An arginine at the very end of the target's chain is the one loop residue in an otherwise helical binding site. The target is an Hpt domain protein from Oceanospirillales, and the binder is an antibody Fv, numbered sequentially along each chain. None of these antibodies has been made or assayed, so every structure and binding effect is a prediction.

Target sequence: MLNLESLHEMVGNDPDMVKELLGQFIETTQDDMRNLQDAIAAGNTRDVAGLAHRIKGSCFVVGASQLAEFADLLERDGREDNASRFDDLSSKIAAEFQQVLNAIDKLR

Starting design: VH: EVQLVQSGAEVKKPGASVKVSCKASGYTFTDQLIYWVRQAPGQGLEWIGEIDPEDGETNFNEKFKSRATLTVDTSTSTAYLELSSLRSEDTAVYYCARGWSLAYWGQGTLVTVSS VL: DIQMTQSPSSLSASVGDRVTITCKASQNIRIFLAWFQQKPGKAPKGLIYSASYQYSGVPSRFSGSGSGTDFTLTISSLQPEDFATYYCQQGDSSPITFGQGTKVEIK

Computed backbone of the complex, before any changes:
Amino acid sequence: MLNLESLHEMVGNDPDMVKELLGQFIETTQDDMRNLQDAIAAGNTRDVAGLAHRIKGSCFVVGASQLAEFADLLERDGREDNASRFDDLSSKIAAEFQQVLNAIDKLR
Amino acid sequence: EVQLVQSGAEVKKPGASVKVSCKASGYTFTDQLIYWVRQAPGQGLEWIGEIDPEDGETNFNEKFKSRATLTVDTSTSTAYLELSSLRSEDTAVYYCARGWSLAYWGQGTLVTVSS
Amino acid sequence: DIQMTQSPSSLSASVGDRVTITCKASQNIRIFLAWFQQKPGKAPKGLIYSASYQYSGVPSRFSGSGSGTDFTLTISSLQPEDFATYYCQQGDSSPITFGQGTKVEIK
């Protein structure tokens, strides 16, 4: 789910600026999610927390609140060295990211 | 399981119209764009247009804009392409596809236009 | 409209070969390039999105690279089931456009 209100507060209603920021969000978040999968597979809870923190920060820029919530939970679990929900939360992050991509698709 | 199931093959004469259906299941129909793409025999893929099922907003390839109509019926989760004033060069397989990067495709509908 | 040009138009290769297909956009499309595989009589199937990211279930031998205007699909070790036509597609700007296709045949 995507709320453009935050994005418009940052950059106004310029369609080219909005398109640029959404493209940057996609690029960085896809890369962070790929690295997140690697960190989970390696059992590296510190890297999981750091990558989840990066994803959360990107979500605030574009107003992806639900994705930010899942990233926040994963970050907290990673900082607590608690891998018990990593598979569940990473699946929720992936599913929510796909919904965000579909919402961005409609803005083209 | 996400599925896009299209209506069956059609044979039409030049000047007629055709209406192809694409029934979606396995996801929330209004959440994703529906794209329409065709492929003439032995040729590549050609985008016709797209529709947002949430509000009915469309965008078309200029080549088709005057002859193509895209609609949806949200109560049946079905998208429709109607192509009018058919010519022999409109003979093709017509596909619906959905979502970002056209992740899922229907099985295709062969439309043959012959005199 | 953004023109997408694939090279080569066709190629023949043996099972086990490394196959490389290129796609050039007429203007900057950032990373928003997808690759599709189509077998005769079948609908296209997604292989790669966002230039380098595999769709779920796609064999690891398929990889993509590039950004801007120049993109590459690589099949690291060709298998008999990879016999198909491959298309690139830009999703950066409306209208979306496809490359003309590259037919991969077994020698």
């Amino acid at each position: 789910m995507l709320n453009l209100e935050s994005l418009h507060e940052m950059v106004g209603n310029d369609p080219d600026m909005v398109k640029e920021l959404l493209g940057q969000f996609i690029e960085t978040t896809q890369d962070d999610m790929r690295n997140l999968q690697d960190a989970i597979a390696a059992g590296n809870t510190r890297d999981v927390a750091g990558l989840a923190h990066r994803i959360k920060g990107s979500c605030f820029v574009v107003g992806a609140s639900q994705l930010a919530e899942f990233a926040d939970l994963l970050e907290r679990d990673g900082r607590e060295d608690n891998a018990s929900r990593f598979d569940d939360l990473s699946s929720k992050i992936a599913a929510e990211f796909q919904q965000v991509l579909n919402a961005i698709d409609k803005l083209r | 399981e996400v599925q896009l199931v299209q209506s069956g093959a059609e044979v039409k004469k030049p000047g007629a119209s055709v209406k192809v259906s694409c029934k979606a299941s396995g996801y929330t129909f209004t959440d994703q764009l529906i794209y329409w793409v065709r492929q003439a025999p032995g040729q590549g893929l050609e985008w016709i247009g797209e529709i947002d099922p949430e509000d009915g907003e469309t965008n078309f390839n200029e080549k088709f804009k005057s002859r193509a109509t895209l609609t949806v019926d949200t109560s049946t989760s079905t998208a429709y392409l109607e192509l009018s004033s058919l010519r022999s060069e409109d003979t093709a397989v017509y596909y619906c596809a959905r979502g970002w990067s056209l992740a899922y495709w229907g099985q295709g509908t062969l439309v043959t236009v012959s005199s | 409209d953004i023109q997408m040009t694939q090279s080569p138009s066709s190629l023949s290769a043996s099972v086990g070969d490394r196959v490389t297909i290129t796609c050039k956009a007429s203007q900057n499309i950032r990373i928003f390039l997808a690759w599709f595989q189509q077998k005769p009589g079948k609908a296209p199937k997604g292989l790669i999105y966002s230039a380098s990211y595999q769709y779920s279930g796609v064999p690891s031998r398929f990889s993509g690279s590039g950004s801007g205007t120049d993109f590459t699909l690589t099949i690291s070790s060709l298998q008999p089931e990879d016999f198909a036509t491959y298309y690139c597609q830009q999703g950066d700007s409306s209208p979306i456009t496809f490359g003309q296709g590259t037919k991969v045949e077994i020698k």

The heavy chain mainly meets the target's last helix, around Asn102, Asp105 and Lys106, while the light chain covers target Lys19 to Arg34. Both reach target Arg108. Each mutant is built on the current lead and compared with it, beginning with the starting design.

Problem: What happens with heavy-chain W100Y + light-chain R30W?

Solution: Computed binding goes up, and this mutant becomes the current lead. In CDR-H3, Tyr100 gives up tryptophan's contact with target Ile26 but still rests on Leu101 and Asp105 and keeps a backbone hydrogen bond to Asn102. In CDR-L1, Trp30 trades a salt bridge to target Glu20 for packing along Asp16, Lys19 and Glu20. Removing a positive charge beside Lys19 may help, though neither replacement is isolated.

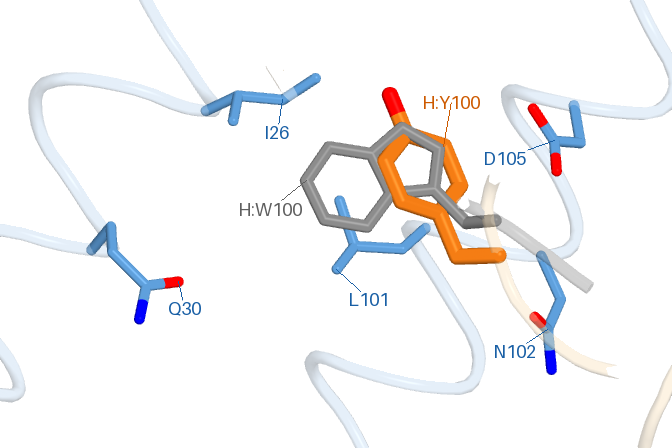
Heavy-chain W100Y near target Ile26, Leu101, Asn102 and Asp105, with the old side chain gray, the new one orange and target residues blue. Each close-up shows one of several predicted models, with close polar atoms joined by dashes; the description keeps to bonds found in a majority of the models.

Problem: How does heavy-chain L33K + light-chain Y49V fare?

Solution: It ranks about level and is not kept. Leu33 lay against target Asp105 and Lys106; lysine hydrogen-bonds to the Asp105 backbone but brings its charge near Arg108. Framework Val49 loses tyrosine's hydrogen bond to target Gln30. Gains and losses may cancel.

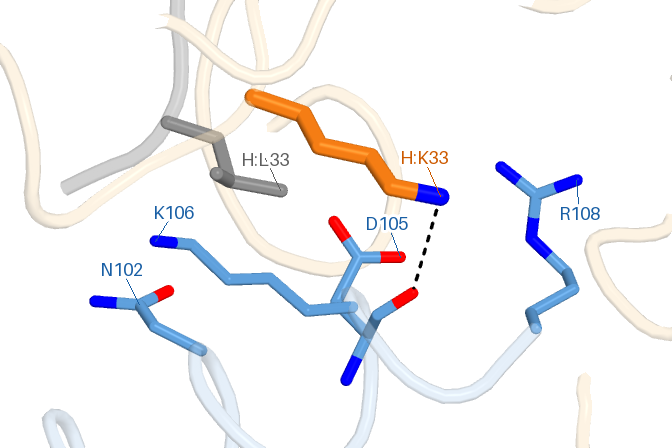
Heavy-chain L33K beside target Asp105, Lys106 and Arg108.

Problem: What does light-chain D92L do in CDR-L3?

Solution: Computed binding goes down, so Asp92 stays. Aspartate holds target Lys19 through a salt bridge and a backbone hydrogen bond, whereas leucine only leans against it. The lysine seems to prefer a polar partner here.

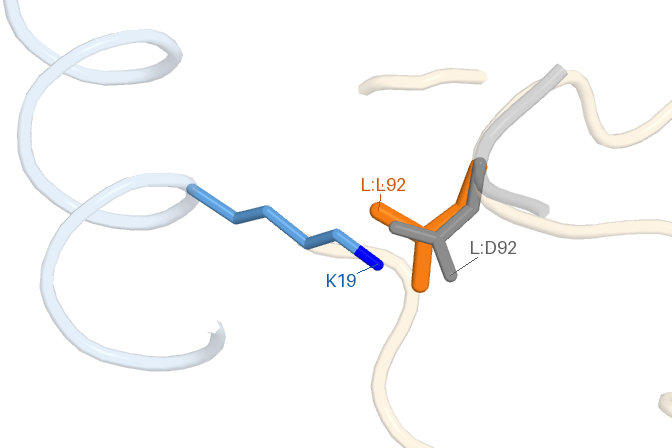
Light-chain D92L beside target Lys19.

Problem: Where does heavy-chain Y100W + light-chain G91L rank?

Solution: Far lower, with no reliable bound structure. In the current lead, Gly91 hydrogen-bonds through its backbone to target Arg108. Trp100 fitted in the starting design, so suspicion falls on leucine in this polar spot, although the pair cannot settle it.

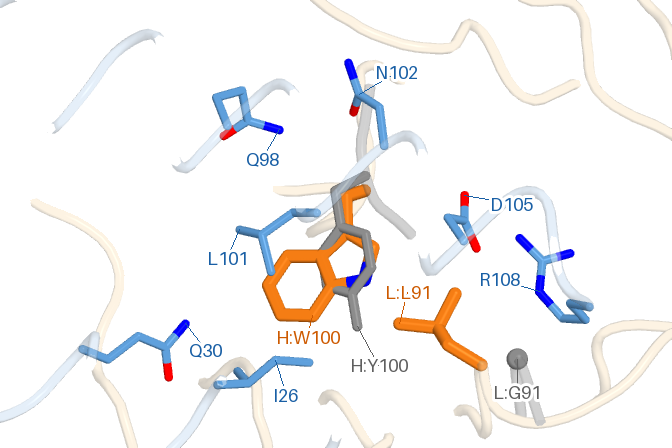
Heavy-chain Y100W + light-chain G91L among target Ile26, Leu101, Asp105 and Arg108.

Problem: And light-chain D92S?

Solution: This mutant ranks higher and takes over as the current lead. Serine gives up the salt bridge to target Lys19 but keeps the backbone hydrogen bond, and neighboring Ser93 gains a bond to the same lysine. Together with the leucine result, this suggests that a small polar residue matters more than charge.

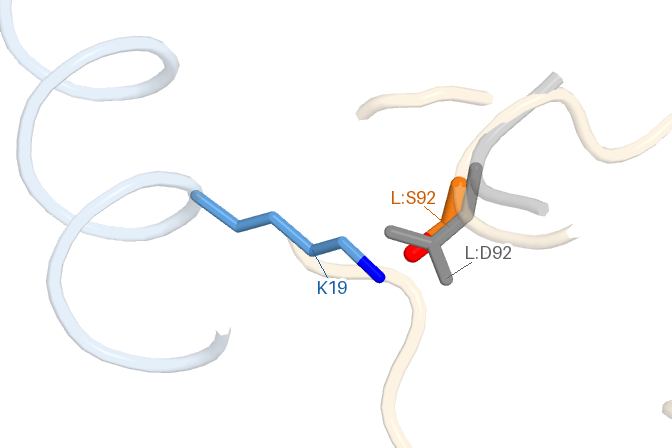
Light-chain D92S beside target Lys19.

Problem: What follows from light-chain S93N + S94D?

Solution: Computed binding holds steady, and both serines stay. Asn93 preserves the hydrogen bond to target Lys19, and Asp94 forms a salt bridge with Arg108, which serine only grazed. However, heavy-chain Glu54 loses its bridge to target Lys106, perhaps offsetting the gain.

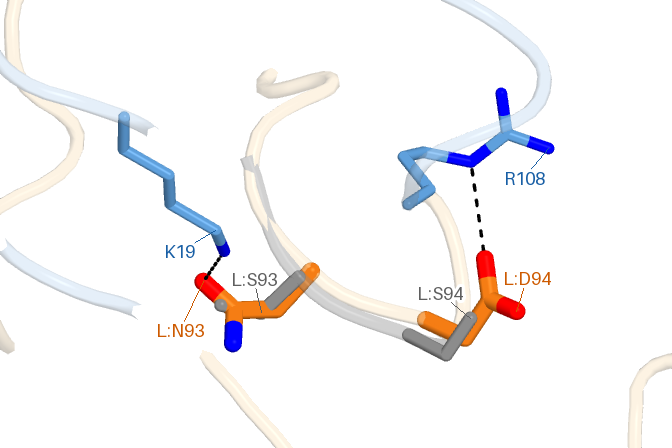
Light-chain S93N + S94D with target Lys19 and Arg108.

Problem: What is the effect of heavy-chain D52L + light-chain S92M?

Solution: Computed binding goes down sharply, and the complex cannot be modelled with confidence. Asp52 in CDR-H2 pairs with target Lys106, and Ser92 bonds to Lys19. Each lysine is now offered a hydrophobic partner, and either replacement could be responsible.

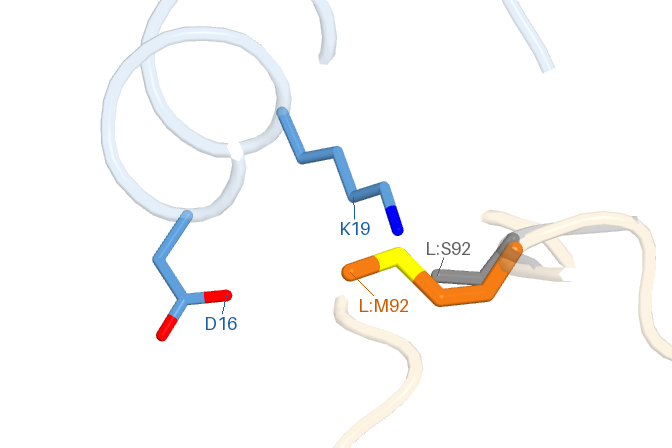
Light-chain S92M near target Asp16 and Lys19, overlaid on the current lead's pose.

Problem: How about heavy-chain D52E + light-chain F32N?

Solution: The mutant ranks far lower and has no dependable placement on the target. Glutamate retains the charge facing target Lys106 but reaches farther, while asparagine removes the CDR-L1 ring that lay on target Lys19 and Leu22. Altered geometry, lost packing or both may explain it.

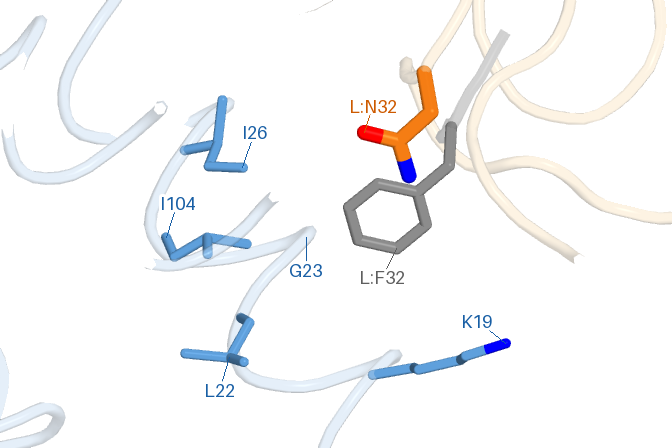
Light-chain F32N near target Lys19, Leu22 and Ile26.

Problem: What comes of light-chain F32Y + S92L?

Solution: Computed binding goes down, leaving the current lead in place. Tyr32 hydrogen-bonds to the target backbone at Lys19 and Gly23 but no longer packs against Leu22. Leu92 again loses the backbone bond to Lys19, and Ser93 loses its bond too. Since leucine already did poorly here, the tyrosine need not be at fault.

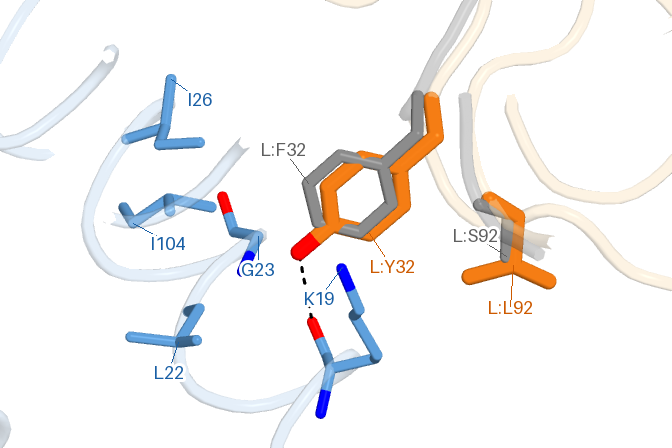
Light-chain F32Y + S92L near target Lys19, Leu22 and Gly23.

Problem: How does heavy-chain Y35Q + light-chain Y53K compare?

Solution: It ranks much lower, and no trustworthy complex emerges. Tyr35 in CDR-H1 hydrogen-bonds to target Asp105, and Tyr53 in CDR-L2 covers Gln30. Flexible side chains may be poor substitutes for these rigid rings, and Lys53 could also be repelled by target Arg34.

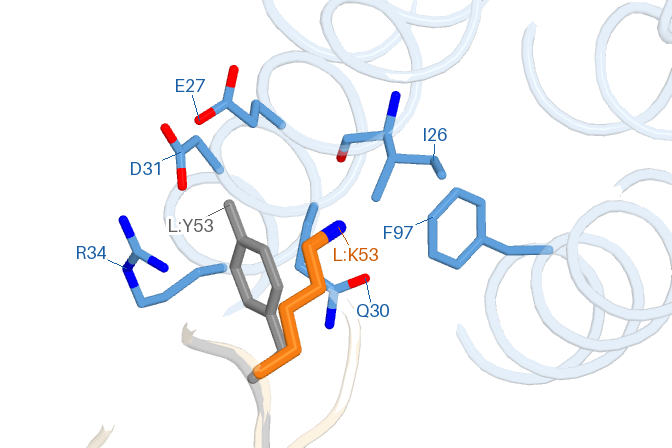
Light-chain Y53K near target Gln30, Asp31 and Arg34, overlaid on the current lead's pose.

Problem: What happens with heavy-chain Q32S + R98Y?

Solution: Computed binding goes up, giving a new current lead. Ser32 touches target Asn102 as glutamine did, and neither residue at CDR-H3 position 98 makes a lasting target contact. Heavy-chain Asp31 now reaches target Gln99, and Tyr100 gains Gln98 while leaving Asp105. The benefit may come indirectly from how the loops settle, and cannot be assigned to one replacement.

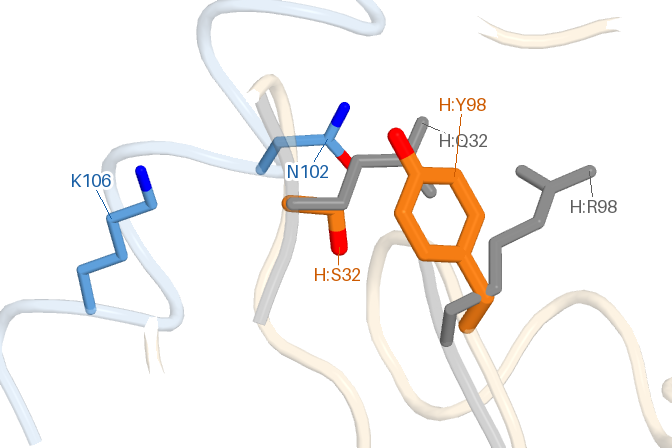
Heavy-chain Q32S + R98Y near target Asn102 and Lys106.

Problem: What does light-chain G91H do?

Solution: The ranking is essentially unchanged, so glycine stays. Histidine keeps the backbone bond to target Arg108 and adds a hydrogen bond to Asp105, without net benefit. Position 91 evidently has room for a polar ring, so size alone is unlikely to explain the earlier Leu91 mutant.

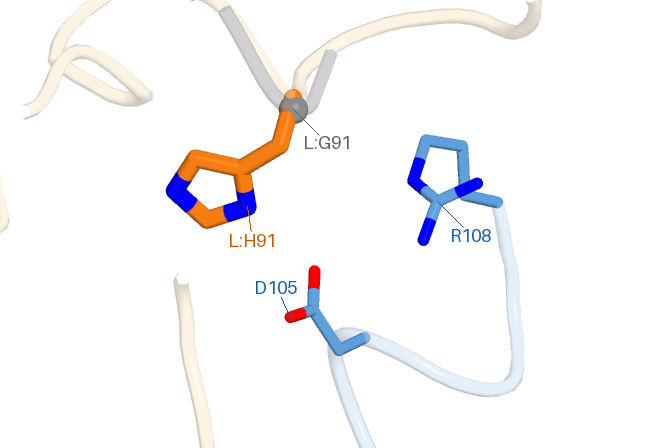
Light-chain G91H beside target Asp105 and Arg108.

Problem: And heavy-chain I34M + light-chain G91H?

Solution: This also ranks about level and is set aside. His91 repeats its bonds to target Asp105 and Arg108, while neither isoleucine nor methionine at CDR-H1 position 34 engages the target. The added replacement appears neutral.

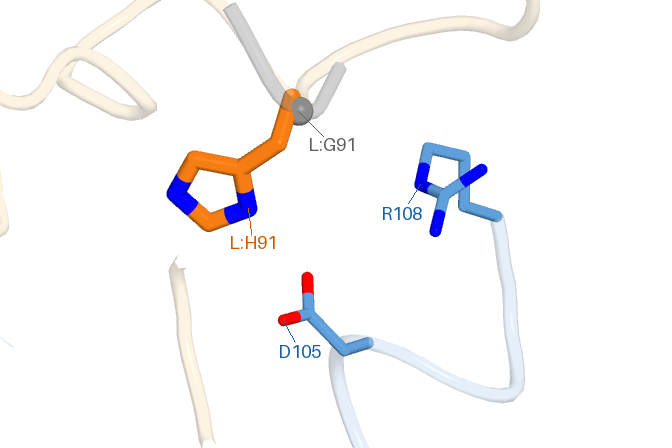
Light-chain G91H, from the paired mutant, with target Asp105 and Arg108.

Problem: How does light-chain S50Y in CDR-L2 fare?

Solution: Computed binding goes down steeply. Serine only brushes target Ile26, whereas tyrosine packs against Ile26 and Leu101 and hydrogen-bonds to Asp105. The new contacts do not explain the drop, though light-chain Phe32 loses touch with target Leu22, which could signal crowding.

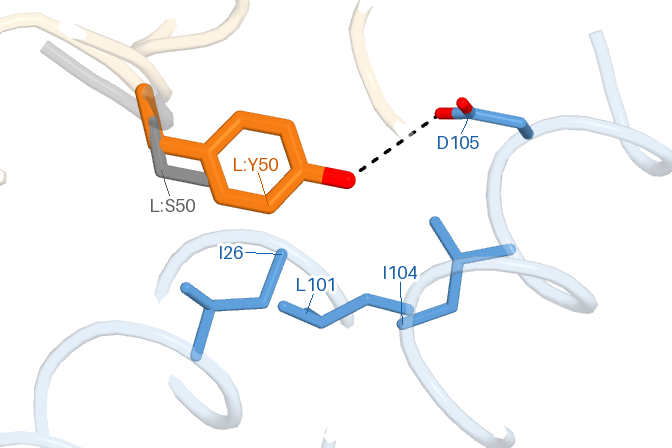
Light-chain S50Y among target Ile26, Leu101 and Asp105.

Problem: Where does heavy-chain Y35N + light-chain Y53Q rank?

Solution: Far below the current lead, with the antibody shifted on the target. Asn35 loses the hydrogen bond to target Asp105, and Gln53 loses the one to Asp31 and scarcely meets Gln30. Heavy-chain Glu50 also parts from target Arg108. Both mutants lacking these tyrosines do badly, suggesting that at least one anchors the complex.

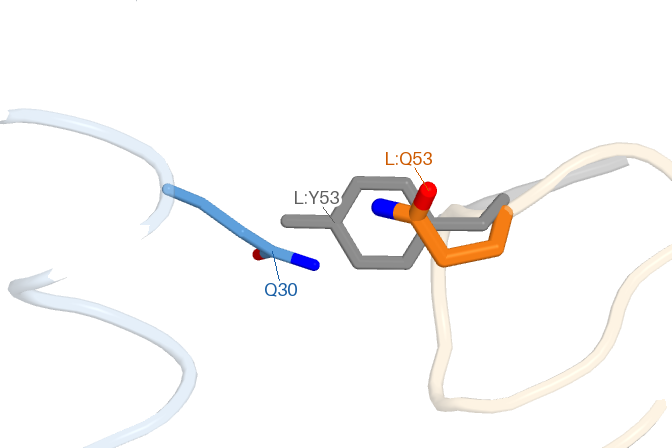
Light-chain Y53Q beside target Gln30, with the current lead overlaid on the mutant's pose.

Problem: What results from heavy-chain S32N + Y100G?

Solution: Computed binding goes down a long way. Asn32 adds a hydrogen bond to target Asn102, and Gly100 keeps the backbone bond there, but the ring's packing against Gln98, Leu101 and Asn102 disappears. That loss is the likelier cause, though it is not tested alone.

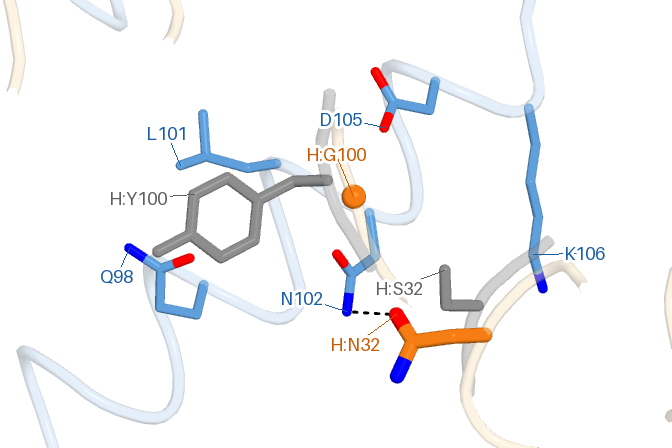
Heavy-chain S32N + Y100G near target Gln98, Leu101 and Asn102.

The best design overall carries heavy-chain Q32S + R98Y + W100Y and light-chain R30W + D92S. It ranks far higher than the start, and its interface is predicted with confidence.

Final design: VH: EVQLVQSGAEVKKPGASVKVSCKASGYTFTDSLIYWVRQAPGQGLEWIGEIDPEDGETNFNEKFKSRATLTVDTSTSTAYLELSSLRSEDTAVYYCAYGYSLAYWGQGTLVTVSS VL: DIQMTQSPSSLSASVGDRVTITCKASQNIWIFLAWFQQKPGKAPKGLIYSASYQYSGVPSRFSGSGSGTDFTLTISSLQPEDFATYYCQQGSSSPITFGQGTKVEIK

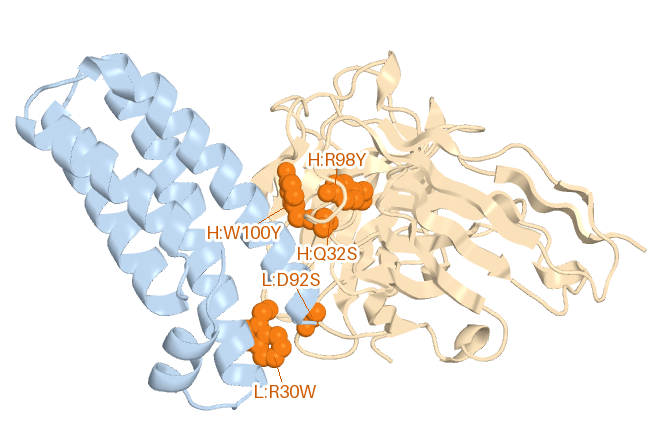
The whole final complex, with the target pale blue, the binder pale orange and side chains that differ from the start as orange spheres.

On the target's last helix and tail, the predictions favor an aromatic ring at heavy-chain 100 over Leu101 and Asn102, heavy-chain Tyr35 bonded to Asp105, and acids at heavy-chain 50, 52 and 54 facing Arg108 and Lys106. Around target Lys19, they favor small polar residues at light-chain 92 and 93, with light-chain Trp30 and Phe32 packed alongside. Light-chain Tyr53 suits target Gln30 and Asp31. Many of these preferences rest on paired replacements and remain tentative.

The predictions argue against hydrophobic side chains at light-chain 92, a bulky ring at light-chain 50, and probably leucine at light-chain 91 or the loss of the central aromatic rings. An extra hydrogen bond or salt bridge does not by itself ensure that computed binding goes up.